Designing a helical minibinder against a PspA/IM30 family protein

The starting design was a 63-residue minibinder, two helices joined by a loop, lying along a helical surface of a PspA/IM30 family protein from Planctomycetota.

Target sequence, possibly a single domain: MSTSDVRNIDSLQRLRTGVLSMADSWEKTLQEIRISIHRADQYFGDEVPRYWRHQTELAERELTEAKDNLQQKQSSARAGDRVSALEAQKRVAAAKARLDLCRDRYRTAKSLAIEIRHQCDELLGPLADMTEHSDNLLPAAALKLGTLLEWLHRYADAAQLPVSPDEAFASPTGPPSDPPPDPPASDAP

Starting binder: MLEKIIKVYDEVSKATRAQIKFVKKNGINSVNAKEIKKRFSKLLKLQAELIKLIDEDLKEFGK

The binder's first helix ran from target Asn8 past Met22 and Trp26 to Ile33, while its second followed the target from Gln119 to Tyr155. Contacts were mostly hydrophobic, with salt bridges to target Glu122 and Lys144. All structures and binding effects described here were computed, and none was measured. Each variant was built on the best design so far, called the reference, and compared with it.

1. Lys37Trp replaced a second-helix lysine that formed a salt bridge with target Glu122. It was predicted to be strongly deleterious, and no reliable binding pose emerged. Losing the charge pair and adding a bulky ring may both have contributed.

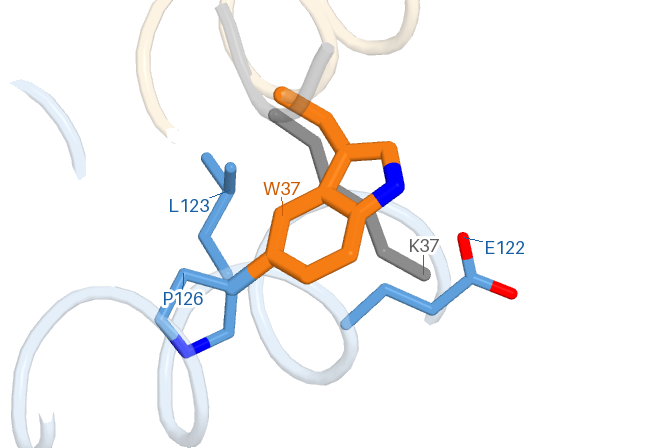
Lys37Trp near target Glu122, Leu123 and Pro126, with the old side chain gray, the new one orange and target residues blue. These views use one predicted model apiece and draw its polar contacts as dashes; a bond that most other predictions lack is treated as absent in the text.

2. Ile20Asn altered a first-helix residue resting against target Thr29. The predicted effect was neutral, and the reference stayed. Asparagine kept the contact and added a hydrogen bond to Thr29, which perhaps offset the loss of hydrophobic surface.

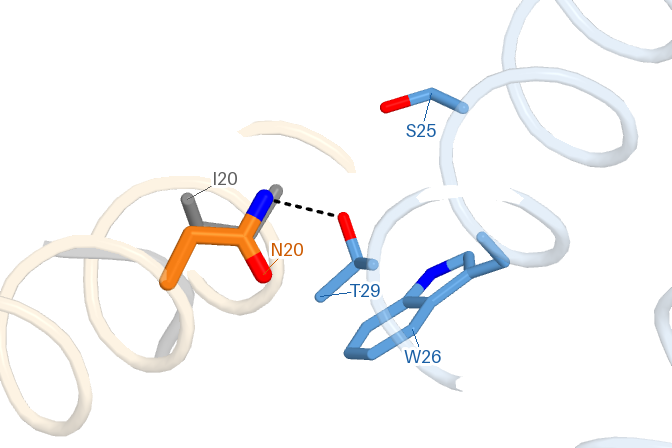
Ile20Asn with target Ser25, Trp26 and Thr29.

3. Asn29Gly removed a loop side chain that only grazed target Ile116. The variant ranked lower. Glycine lay marginally against target Ala40 and Phe44, and binder Ala33 gained contact with target Leu123. These contacts did not explain the decline, though glycine may have loosened the loop.

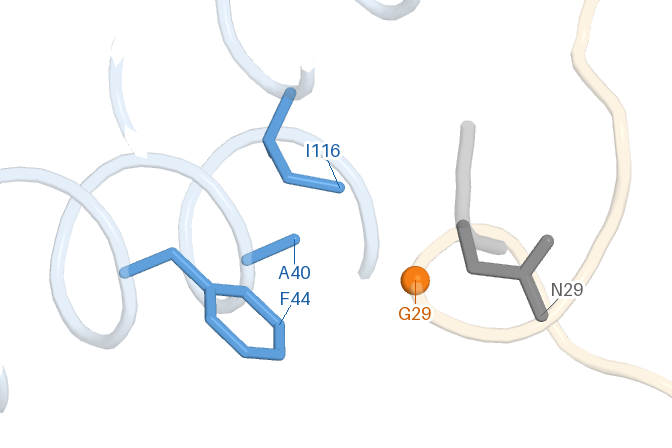
Asn29Gly with target Ala40, Phe44 and Ile116.

4. Ile51Val shortened a second-helix side chain touching target Leu137 and Leu138. It was predicted to be neutral and was not kept. Valine met target Leu137 and Ala141, while binder Ile54 lost Ala141. A smaller branched hydrophobe apparently served about as well.

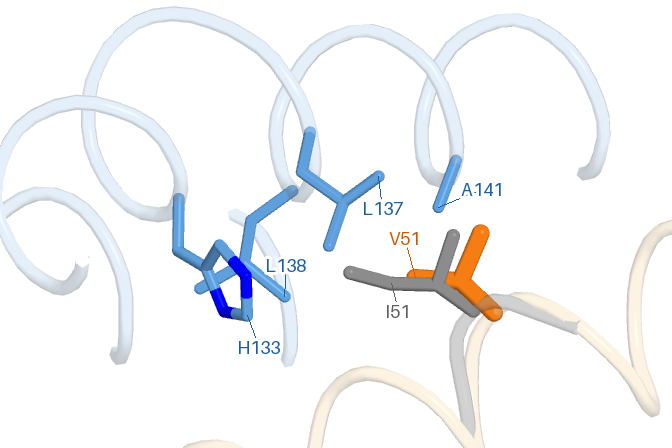
Ile51Val with target His133, Leu137, Leu138 and Ala141.

5. Ile20Leu exchanged the isoleucine beside target Thr29 for its isomer. This was predicted to weaken binding. Leucine still touched Thr29, and binder Phe40 gained target Leu30, so the contacts offered no clear cause. Since asparagine had been tolerated, hydrophobicity alone seemed a poor guide here.

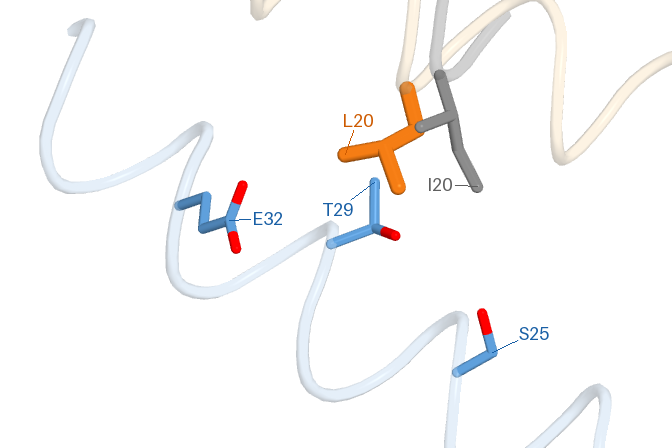
Ile20Leu with target Ser25, Thr29 and Glu32.

6. Thr16Ser, Val23Ile and Ile28Val were made together. In the first helix, Thr16 had touched and hydrogen-bonded to target Trp26, and Val23 had met target Ile33; in the loop, Ile28 had contacted target Ser36, Ile37 and Ala40. The combination was predicted to be beneficial and became the reference.

Ser16 kept the hydrogen bond and touched target Met22. The longer Ile23 spanned target Trp26, Thr29 and Ile33, Val28 shifted onto Ile33, and binder Ile20 gained Trp26. Closer packing around the tryptophan was a plausible reason, but no single replacement could be credited.

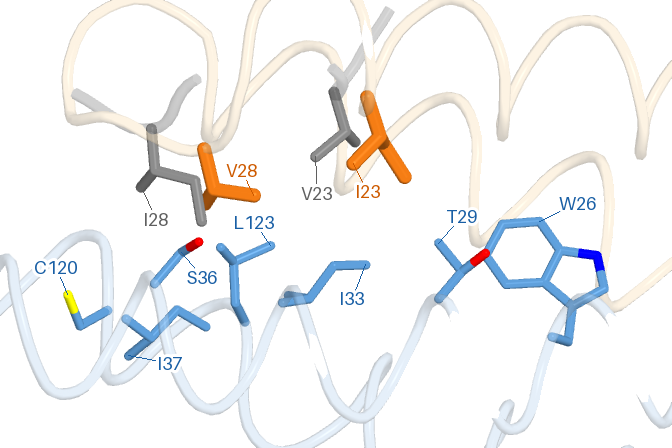
Ile28Val and Val23Ile with target Trp26, Thr29, Ile33, Ser36 and Ile37.

7. Phe40Tyr added a hydroxyl to a second-helix ring nestled among target Trp26, Pro126, Leu127 and Met130. The variant ranked far lower. Tyrosine lost Leu127 and binder Ile23 lost target Thr29, although binder Ile5 gained target Leu15. The hydroxyl probably fitted poorly in this nonpolar pocket, where shedding its water would be costly.

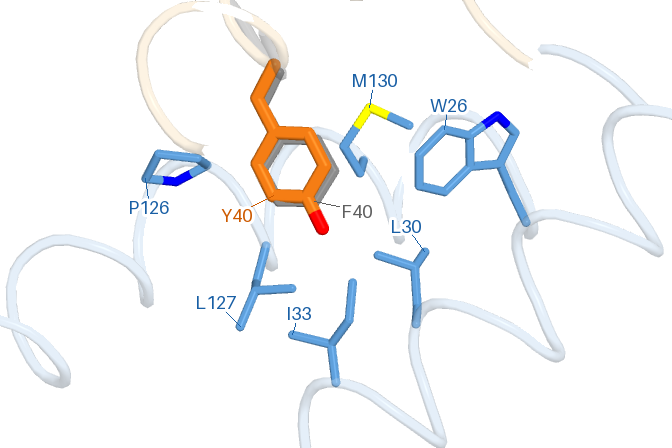
Phe40Tyr with target Trp26, Pro126, Leu127 and Met130.

8. Leu2Met changed a residue at the start of the first helix, against target Asn8 and Leu12. The ranking hardly moved, and leucine was retained. Methionine kept only Leu12, and binder Ile23 lost target Thr29. This peripheral site seemed to accept either hydrophobe.

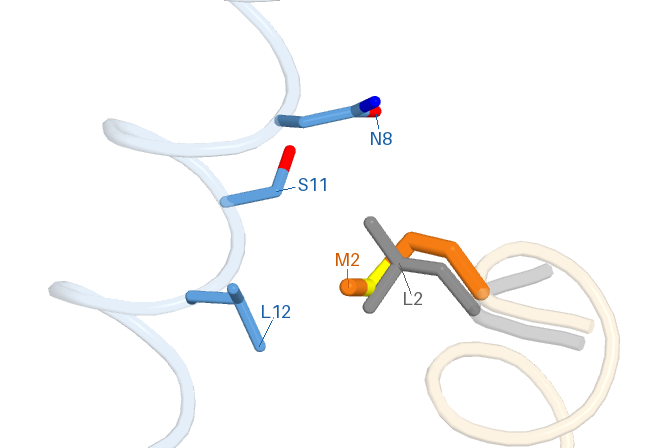
Leu2Met with target Asn8, Ser11 and Leu12.

9. Ser16Leu, Asp55Gln and Phe61Met spanned both helices. Ser16 had touched target Met22 and hydrogen-bonded to Trp26, Asp55 had paired with target Lys144, and Phe61 had covered target Leu148, Trp151 and Leu152. Together they were predicted to weaken binding greatly, and the complex could not be modelled with confidence. Leucine cannot make serine's side-chain hydrogen bond, nor glutamine a salt bridge, but the individual effects could not be separated.

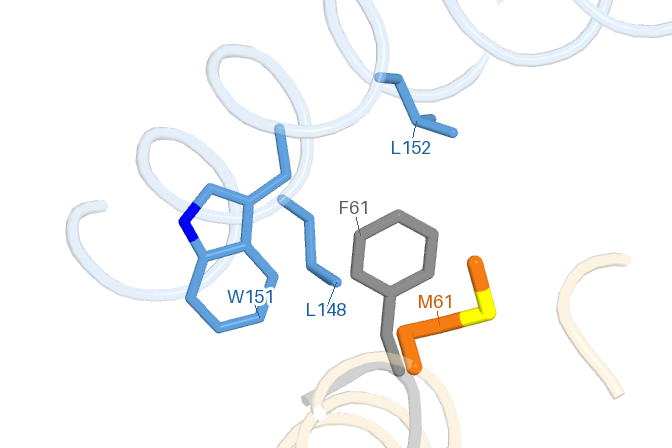
Phe61Met with target Leu148, Trp151 and Leu152, the variant laid onto the earlier design's pose.

10. Ile54Gln made polar a second-helix residue that lay against target Ala141 and Leu145. The variant ranked about level with the reference and was not adopted. However, the binder took a different pose, with glutamine against target Tyr43, Phe44 and Val48. The tie therefore did not show that the original site tolerated glutamine.

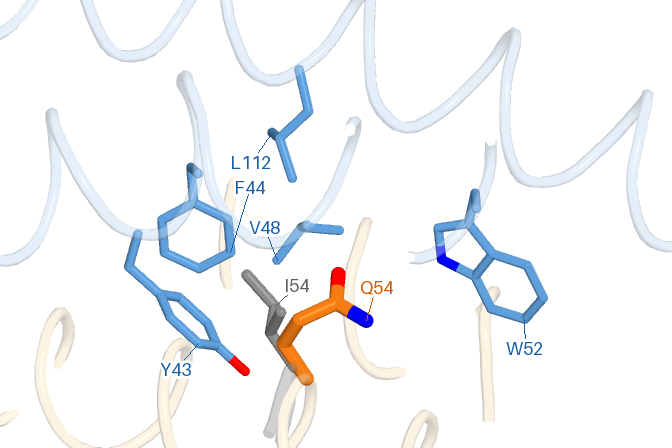
Ile54Gln with target Tyr43, Phe44 and Val48, the old binder laid onto the new pose.

11. Ile20Thr shrank a side chain that now rested on target Ser25 and Trp26. It was predicted to be deleterious. Threonine only brushed target Trp26 and Thr29; binder Ser16 lost target Met22, and binder Ile23 lost Trp26 and Thr29. Threonine may have been too short to maintain this packing, and it lacked the hydrogen bond seen with asparagine.

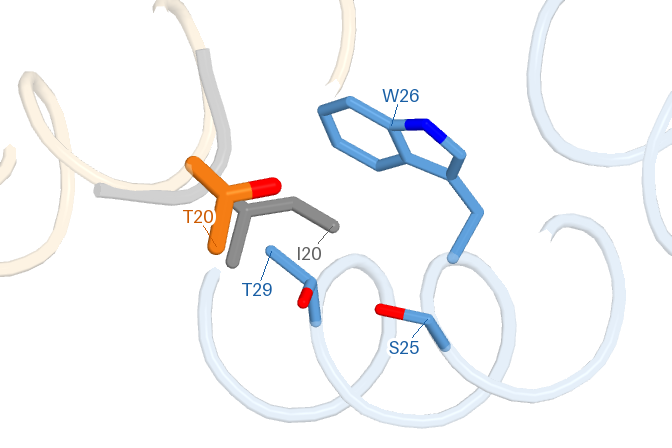
Ile20Thr with target Ser25, Trp26 and Thr29.

12. Gln19Lys placed a charge on a first-helix residue lying against target Trp26. The variant ranked lower. Lysine kept that contact, leaving the reason unclear, although the surroundings may have suited a neutral amide better.

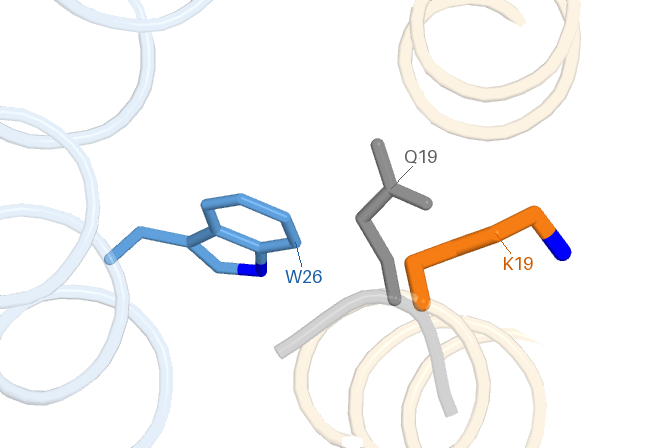
Gln19Lys with target Trp26.

13. Lys24Arg, Ser30Ala and Ile51Pro came as a set. First-helix Lys24 had skimmed target Glu32, loop Ser30 had touched target Ile116, and Ile51 had contacted target Leu137 and Leu138. The set was predicted to be strongly deleterious. Arg24 gained a salt bridge with Glu32 and Ala30 kept Ile116, but Pro51 scarcely reached target Leu137 and Ala141, and binder Ile54 lost Ala141. Proline disrupts helical hydrogen bonding, making it the likeliest cause, though it was not tested alone.

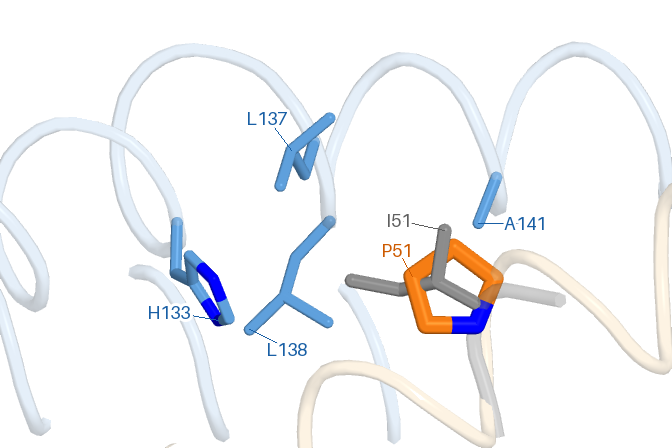
Ile51Pro with target His133, Leu137, Leu138 and Ala141.

14. Phe61Gln replaced the ring at the end of the second helix, which sat on target Leu148, Trp151 and Leu152. It was predicted to strengthen binding and was carried forward as the reference. Glutamine kept Leu148 and Trp151, and the distant binder Ala33 gained target Leu123. The contacts did not clearly explain the gain; a flexible polar side chain may have suited a partly exposed helix end.

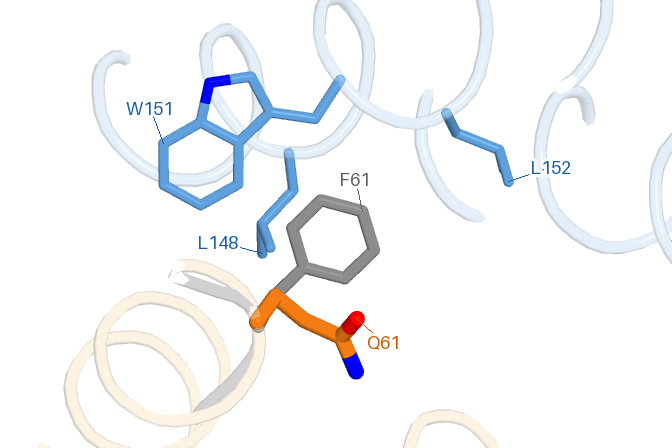
Phe61Gln with target Leu148, Trp151 and Leu152.

15. Val31Trp, Lys37Arg and Gln47Lys were combined. Loop Val31 had no lasting target contact, Lys37 had paired with target Glu122 and touched Pro126, and second-helix Gln47 had touched target Met22 and hydrogen-bonded to His133. The variant ranked far lower.

Trp31 also made no lasting contact. Arg37 kept its partners, added target Leu123 and hydrogen-bonded to target Gln119. Lys47 lay against target His133 and Leu138 without the hydrogen bond, while binder Ala33, Asp57 and Leu58 lost target Leu123, Leu148 and Thr147, respectively. A poorly accommodated charge at position 47 was one possible cause, but it was not isolated.

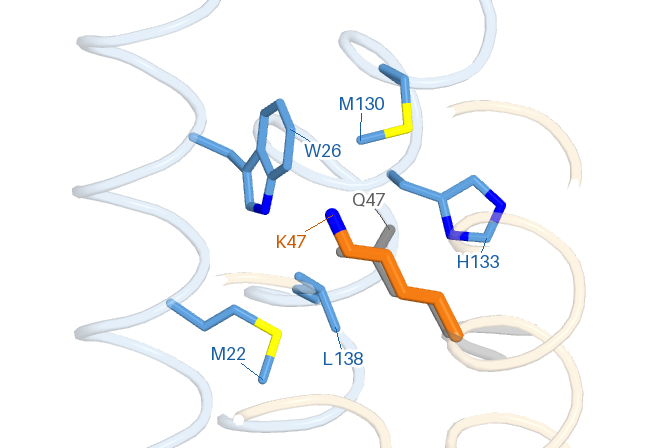
Gln47Lys with target Met22, Trp26, Met130, His133 and Leu138.

16. Ile54Arg substituted a long, charged side chain for the isoleucine against target Leu145. This was predicted to weaken binding sharply, and no dependable pose was found. Since glutamine here had also failed to preserve the pose, the site probably needed a hydrophobe.

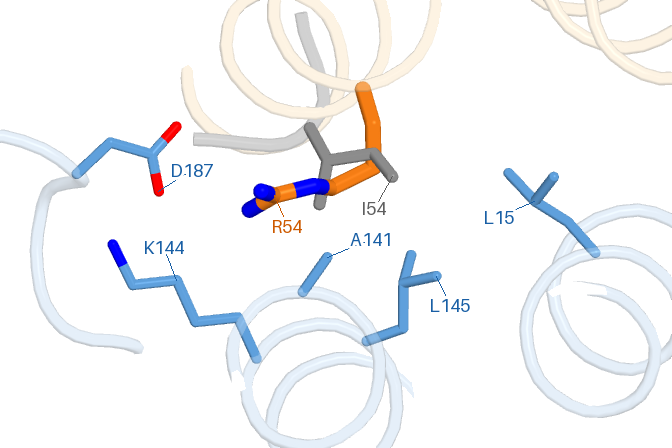
Ile54Arg with target Leu15, Ala141, Lys144 and Leu145.

The best design was variant 14, carrying Thr16Ser, Val23Ile, Ile28Val and Phe61Gln. It ranked far higher than the starting design, with a confidently predicted interface.

Final binder: MLEKIIKVYDEVSKASRAQIKFIKKNGVNSVNAKEIKKRFSKLLKLQAELIKLIDEDLKEQGK

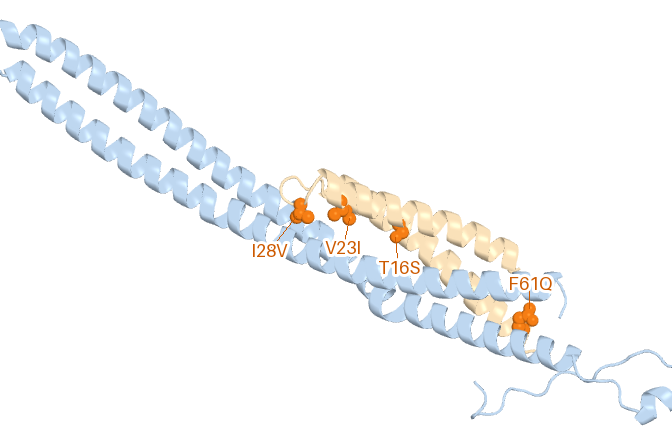
The final complex, with the target pale blue, the binder pale orange and side chains that differ from the start as orange spheres.

For this target, the predictions favored close packing around its Trp26, supplied by binder Ser16 with its hydrogen bond, neutral Gln19, and isoleucines at 20 and 23, with Val28 nearby against target Ile33. Along the second helix they favored phenylalanine at 40, branched hydrophobes at 51 and 54, and glutamine over phenylalanine at 61. The best design also kept Lys37 and Asp55 opposite target Glu122 and Lys144, and Gln47 bonded to target His133, although support for the last two came only from combined replacements. The predictions argued against tryptophan at binder position 37, tyrosine at 40, lysine at 19, leucine or threonine at 20, glycine at 29, polar or charged residues at 54 and, less certainly, proline within the second helix.